Researcher: What surface of the target does this antibody Fv cover?

Modeller: A mostly helical, highly charged face of cytochrome C biogenesis protein CcdA, from the Bacteroidota/Chlorobiota group. All structures and binding effects here are computed predictions, not measurements.

Researcher: The target sequence, possibly a single domain, is: MEKSNELRIVFVTTANFENARQISKILVTEKLAACCSIMQNVTSIFGWEGTIHERNEYMIFIKTSEKRLSELEERIKEMHSDDVPEIISLNIDKSSDSYMQWLLQCTS

The starting Fv is: VH: QVQLVESGGGVVQPGRSLRLSCAASGFTFSEYFMHWVRQAPGKGLEWVALIWFDGDFKYYSDSVKGRFTISRDNSKNTLYLQLKSLRPDDTAVYYCVGGGFEGTSLVFDHWGQGTLVTVSS VL: DIQMTQSPSSLSASIGDRVTITCRASRHIRKYLNWYQHKPGRAPKLLIYEASKLYAGVPSRFSGSGSGTDFTFTISSLQPEDFATYYCQQATLNRTAFGGGTKVDIK

A model of the two together, with the target as the first chain:
């Protein structure tokens, strides 16, 4: 497992599967992401304005590089159906060398 | 050699419909994003519609959304545009266009000769 | 839709002149902007992509700059073959728009 500071996972939720598919295919094709995985049947439970809300939604797992992160965020905001979409990122501390090289090449 | 040949243009009355076709050869059509671009007499280029290489996603300019339908048949190497509820301001030469990438940017690198659509009473 | 406002709509210039054309997007489009040359009876020809990158085989007298909403295209020394209409284009995989064009007449 090789250490890198260049790899990121980004999470985005959407209420609409077709919006998730569209975002995913555009991001990969524009080389803003190496891979997008869509998880279905995600229940989100959160507080808003003094009440507890539940939503069934989709989560996009996005593997990308740090150098593309700001472009990725802006592009998602353009395509997302929500005014204030959930977009968060995590560092990938280590990965296999072959996967790291592939990810960096896909987003170069 | 790349060739895009449009057909189906003509003179029609307002409110009528036409179907444009574009026959493609000399490249792998099923790998290309395809577009229609039009040019009204004495005017500039206006993008009309886009379809992904596999037909998965379709996008339209606001001026034609709800009236025009883009489609493709990859088995026949053919792009289509169905024009409904035509108006006089739809009068233009309609170009079939192939979109490729230069780096990460979409550019229009294959163009047909165009087919004329005239909408008049 | 994104509106691309291109100015001037036409201009006349002498051989050797510096020509500047501007393009303004109605929304922030980052660097997703191309410049084309269009001559009558010919397909449009790509000159500049990603706002400022020179396409292969295009003379170095052509250049572009800008990002966000305001973009500039320059011909540093106008040549006789540069008589044409020039278009800016915003393009991504889900939306595309052209500017209104700038006709450059050599005089």

Numbering runs sequentially along each chain. What does VH F57Y/Y59N do in CDR-H2?

Modeller: It is predicted to diminish binding sharply against the starting design, our reference. VH F57 lies against target R21, Q22 and K25, while VH Y59 hydrogen-bonds to Q22. The mutant has no reliable pose. Asparagine may be too short to replace tyrosine, but either mutation could be responsible.

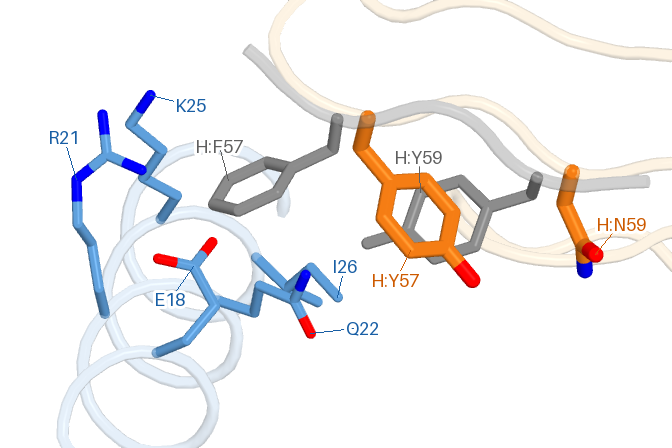
VH F57Y/Y59N near target R21, Q22 and K25, with old side chains gray, new ones orange and target residues blue. Dashes in these pictures mark polar contacts in a single prediction; the text goes by what most predictions agree on, which may be fewer bonds.

Researcher: What about VH D56Y/F101H with VL L93N?

Modeller: Predicted binding falls steeply. VH D56 forms salt bridges with target R21 and K25, and VH F101 and VL L93 both rest on target T29. Removing that charge while making the packing residues more polar may explain why no convincing pose emerges.

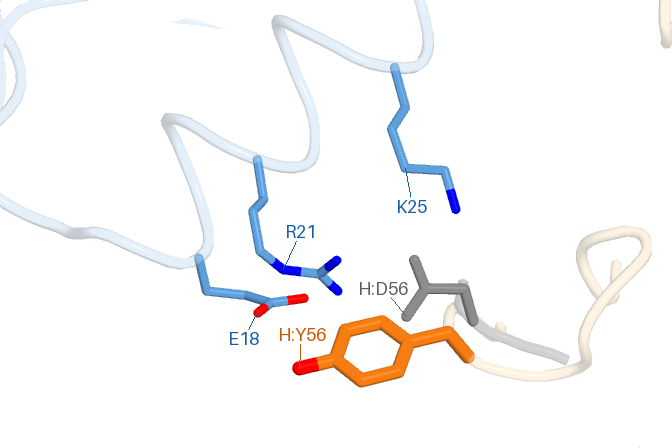
VH D56Y, overlaid on the reference pose, near target R21 and K25.

Researcher: And VH F57Q/Y59H?

Modeller: This pair should greatly diminish binding, and its placement is uncertain. Glutamine and histidine can form hydrogen bonds, but probably cover the helix around target Q22 less well than the larger rings.

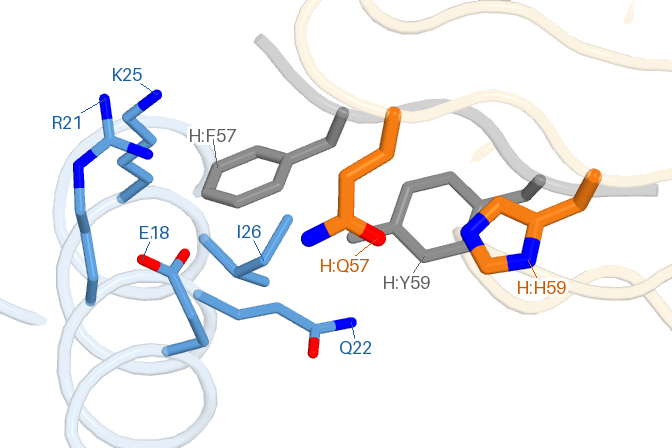
VH F57Q/Y59H beside target R21, Q22 and K25.

Researcher: How does VH D56G/Y59H/T104I fare?

Modeller: Far worse in predicted binding. Glycine cannot pair with target R21 and K25, and the tyrosine at target Q22 goes too. Without a dependable pose, I cannot tell whether isoleucine keeps the contact between VH T104, in CDR-H3, and target K31.

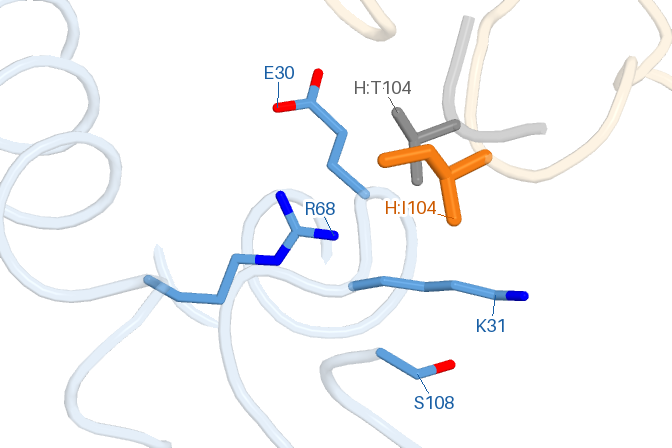
VH T104I, overlaid on the reference pose, near target E30, K31 and R68.

Researcher: What happens with VH D56N and VL R30W?

Modeller: Modelled binding drops heavily, with no trustworthy pose. Asparagine keeps aspartate's shape but lacks the charge that suits target R21 and K25. VL R30, in CDR-L1, lies against target E71 and E74, where tryptophan's bulk might also interfere.

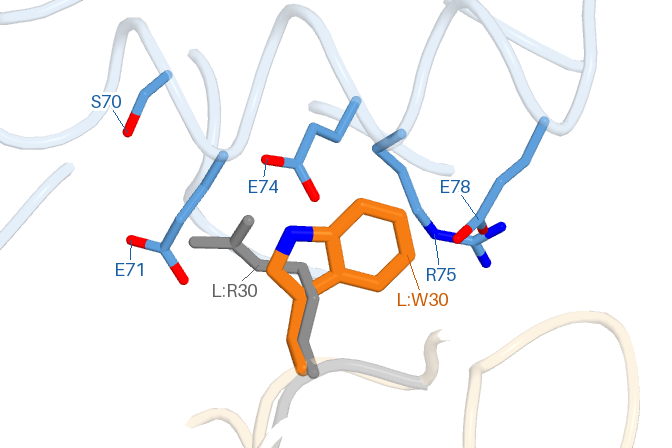
VL R30W, overlaid on the reference pose, near target E71 and E74.

Researcher: And VH W52F with VL T92F/N94L?

Modeller: They are predicted to diminish binding severely. VH W52 covers target K25 and I26, while VL T92 and N94, in CDR-L3, hydrogen-bond to target R75. The mutant's contacts are uncertain, but it offers a smaller VH ring, and neither new VL side chain can form those bonds.

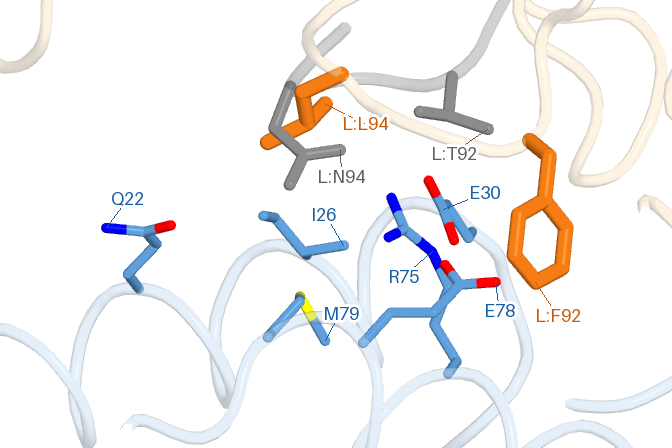
VL T92F/N94L, overlaid on the reference pose, near target I26 and R75.

Researcher: What about VL T92S/N94K?

Modeller: Expected binding is much weaker, and the pose is unresolved. Serine keeps threonine's hydroxyl, so I suspect the lysine more: it puts a positive charge where VL N94 touches target I26 and bonds to the positive R75.

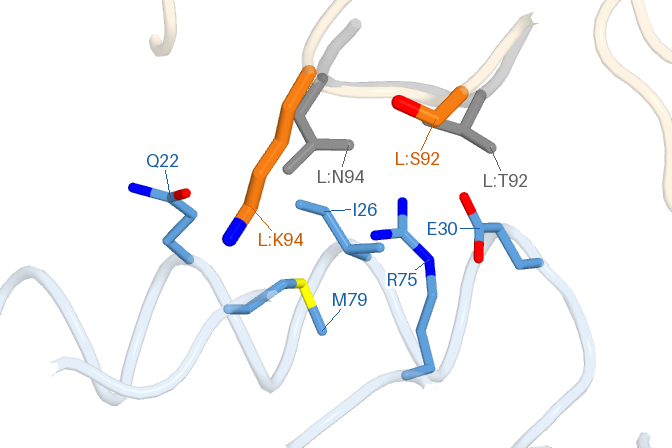
VL T92S/N94K, overlaid on the reference pose, near target I26 and R75.

Researcher: How about VH D56K with VL R95I?

Modeller: A large loss of binding is predicted, with no credible pose. Lysine reverses the charge facing target R21 and K25, while isoleucine cannot keep the salt bridge from VL R95 to target E78. Either could be costly.

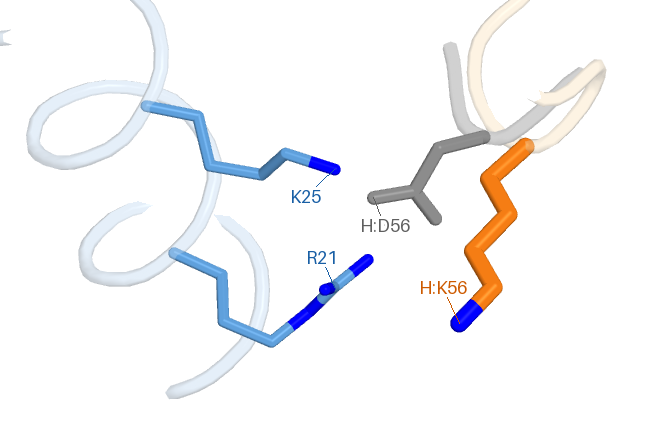
VH D56K, overlaid on the reference pose, near target R21 and K25.

Researcher: And VH D56E/F101D with VL R30D?

Modeller: These also strongly diminish computed binding and leave the pose in doubt. VH E56 keeps its charge but is longer, VH D101 replaces the ring on target T29, and VL D30 brings an acid toward target E71 and E74. Repulsion there is plausible, though not isolated.

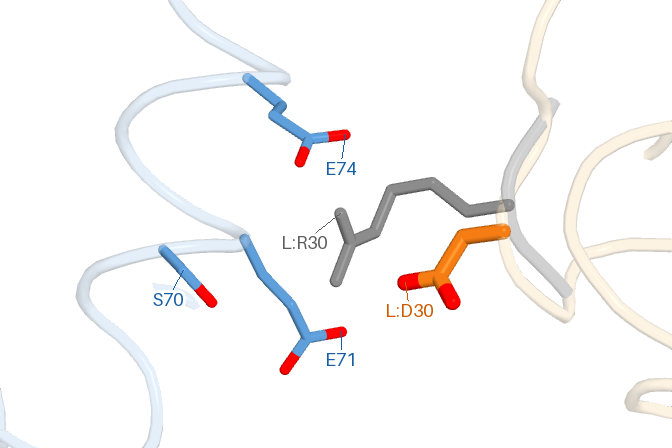
VL R30D, overlaid on the reference pose, near target S70, E71 and E74.

Researcher: What does VH F33I/F101L do?

Modeller: Predicted binding is essentially unchanged, so the starting design remains the reference. VH 33, in CDR-H1, loses its faint contact with target T29, and VH L101 only grazes that residue. The salt bridge from VH D54 to target K25 disappears, while VH T104 gains packing against target E30, perhaps compensating.

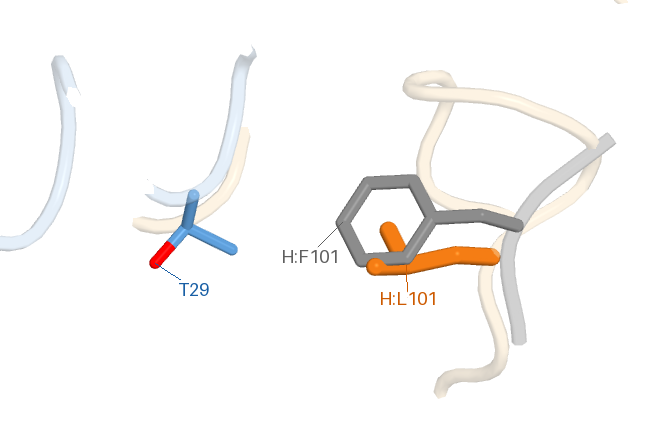
VH F101L beside target T29.

Researcher: And VH G100N with VL R30F?

Modeller: This mutant is predicted to boost binding and becomes the reference. VL F30 keeps the packing against target E71 and E74 and extends it to S70, and VL Y32 gains a hydrogen bond to target R68. The flat ring may suit this helix surface. VH 100 makes no lasting contact before or after, but could contribute indirectly.

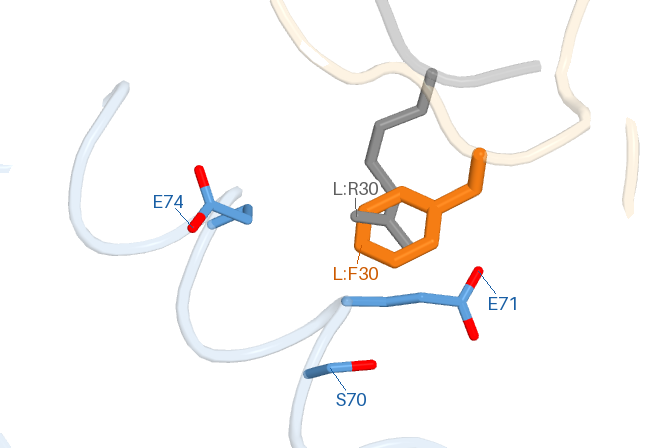
VL R30F beside target S70, E71 and E74.

Researcher: What about VH F33H/Y59H?

Modeller: It should diminish binding greatly, and the pose changes. VH H33 brushes target I26, where phenylalanine brushed T29. VH H59 still hydrogen-bonds to target Q22, so that bond alone seems insufficient to preserve the arrangement.

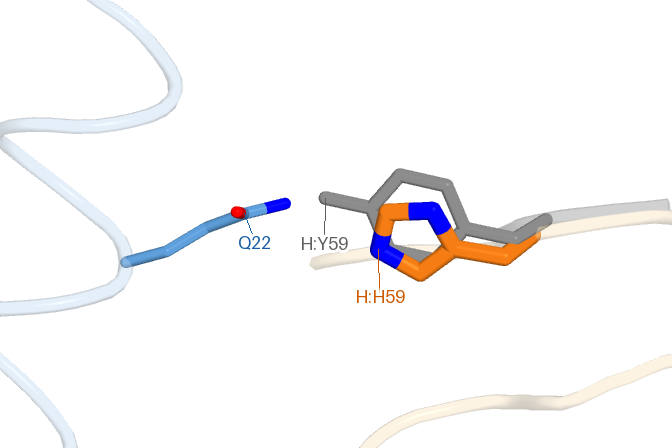
VH Y59H near target Q22, with the old binder overlaid on the new pose.

Researcher: How does VH Y59T with VL L93H fare?

Modeller: Modelled binding plunges, with no reliable placement. Threonine probably cannot reach target Q22 as tyrosine does. VL L93 packs against target T29 and E30 and makes a backbone hydrogen bond to E30, a fit that histidine may disturb.

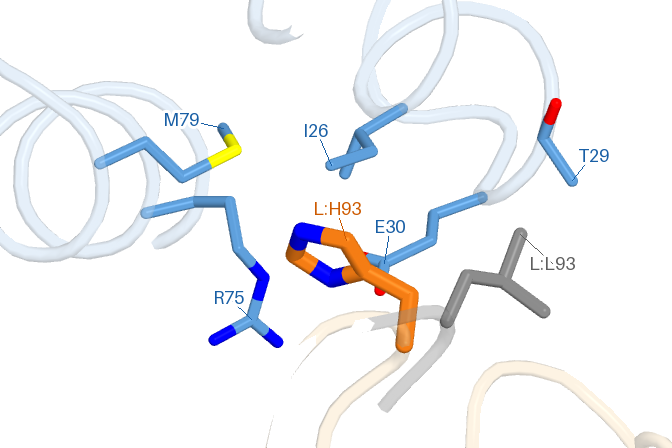
VL L93H near target I26, T29 and E30.

Researcher: And VH F57M/T104L with VL T92N?

Modeller: Together they boost predicted binding, giving a new reference. VH L104 packs against target K31, whereas threonine only skimmed R68 and S108 in the previous reference. Leucine may suit the lysine's hydrocarbon stem. VH M57 keeps target Q22 and K25 but loses R21, and VL N92 still rests on target R75. No single mutation can take the credit.

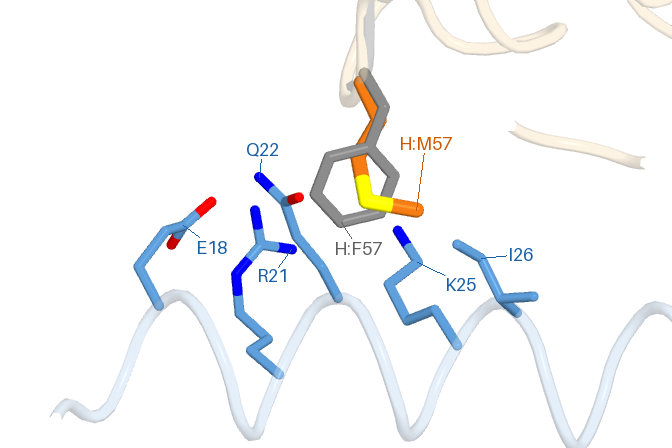
VH F57M near target R21, Q22 and K25.

Researcher: What does VL F30Y/Y32R do?

Modeller: Expected binding stays about level, so the pair is not kept. VL Y30 adds hydrogen bonds to target E74 and the E71 backbone. VL R32 replaces tyrosine's hydrogen bond to target E71 with a salt bridge and also bonds to the target E30 backbone. VH gains packing on target I26 and T29 too. The cost of stripping water from polar groups may offset these gains.

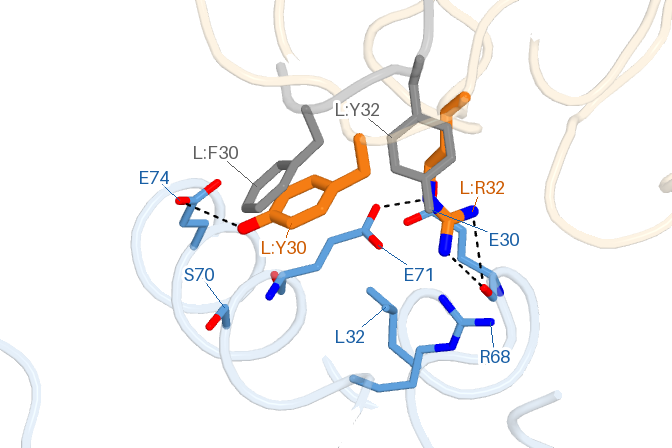
VL F30Y/Y32R near target E30, E71 and E74.

Researcher: And VH M57H/Y59H?

Modeller: The prediction is greatly diminished binding, without a settled pose. Histidines may replace neither methionine's flexible packing on target Q22 and K25 nor tyrosine's fit beside Q22.

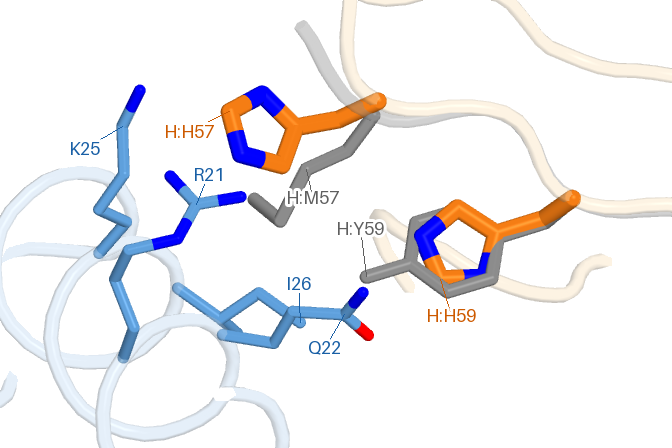
VH M57H/Y59H, overlaid on the reference pose, near target Q22 and K25.

Researcher: How about VH F101I with VL L93E?

Modeller: Computed binding is far weaker. In the reference, VH F101 and VL L93 both lie against target E30. An added glutamate could repel that acid, though there is no dependable pose to show it.

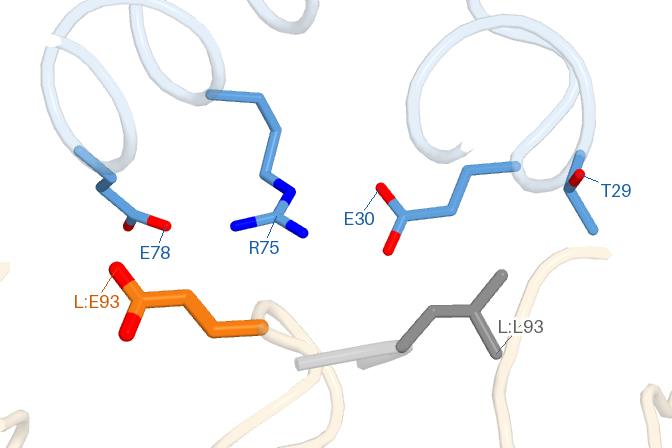
VL L93E, overlaid on the reference pose, near target T29 and E30.

Researcher: And VH F53N with VL T96S?

Modeller: A boost in binding is predicted, and both are kept. Neither position, in CDR-H2 and CDR-L3 respectively, touches the target steadily before or after, so contacts do not explain it. They might influence the shape of their loops.

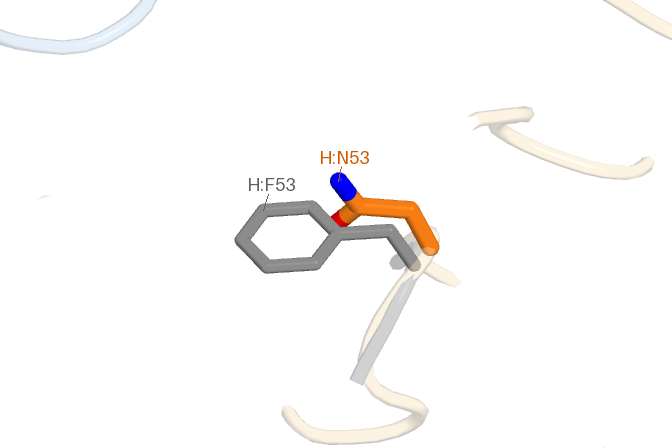
VH F53N, with no target residue near enough to draw.

Researcher: Which design is best overall?

Modeller: The one carrying VH F53N/F57M/G100N/T104L and VL R30F/T92N/T96S. It is predicted to bind far better than the start, with moderate confidence in its interface.

Its sequence is: VH: QVQLVESGGGVVQPGRSLRLSCAASGFTFSEYFMHWVRQAPGKGLEWVALIWNDGDMKYYSDSVKGRFTISRDNSKNTLYLQLKSLRPDDTAVYYCVGGNFEGLSLVFDHWGQGTLVTVSS VL: DIQMTQSPSSLSASIGDRVTITCRASRHIFKYLNWYQHKPGRAPKLLIYEASKLYAGVPSRFSGSGSGTDFTFTISSLQPEDFATYYCQQANLNRSAFGGGTKVDIK

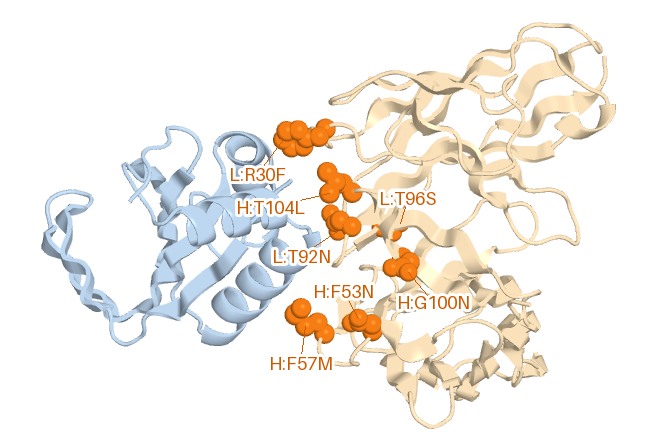
The final complex, with target pale blue, binder pale orange and side chains that differ from the start as orange spheres.

Researcher: So what does this target want from a binder?

Modeller: The predictions favor aspartates at VH 54 and 56 facing the basic patch of target R21 and K25, VH W52 across target K25, I26 and T29, and VH Y59 at target Q22. In CDR-L3, they favor hydrophobic VL L93 against target T29 and E30, neutral, polar VL N94 at target R75, and positive VL R95 at target E78.

Around that core, the preferred combination has phenylalanine at VL 30 along target S70, E71 and E74, leucine at VH 104 against target K31, and methionine at VH 57 over target Q22 and K25.

They argue against introducing like charges opposite the target's, and against replacing VH D56, VH Y59, VL L93 or VL N94. Every mutant altering one of those residues loses much predicted binding, although each carries other mutations too, so their individual importance remains an inference.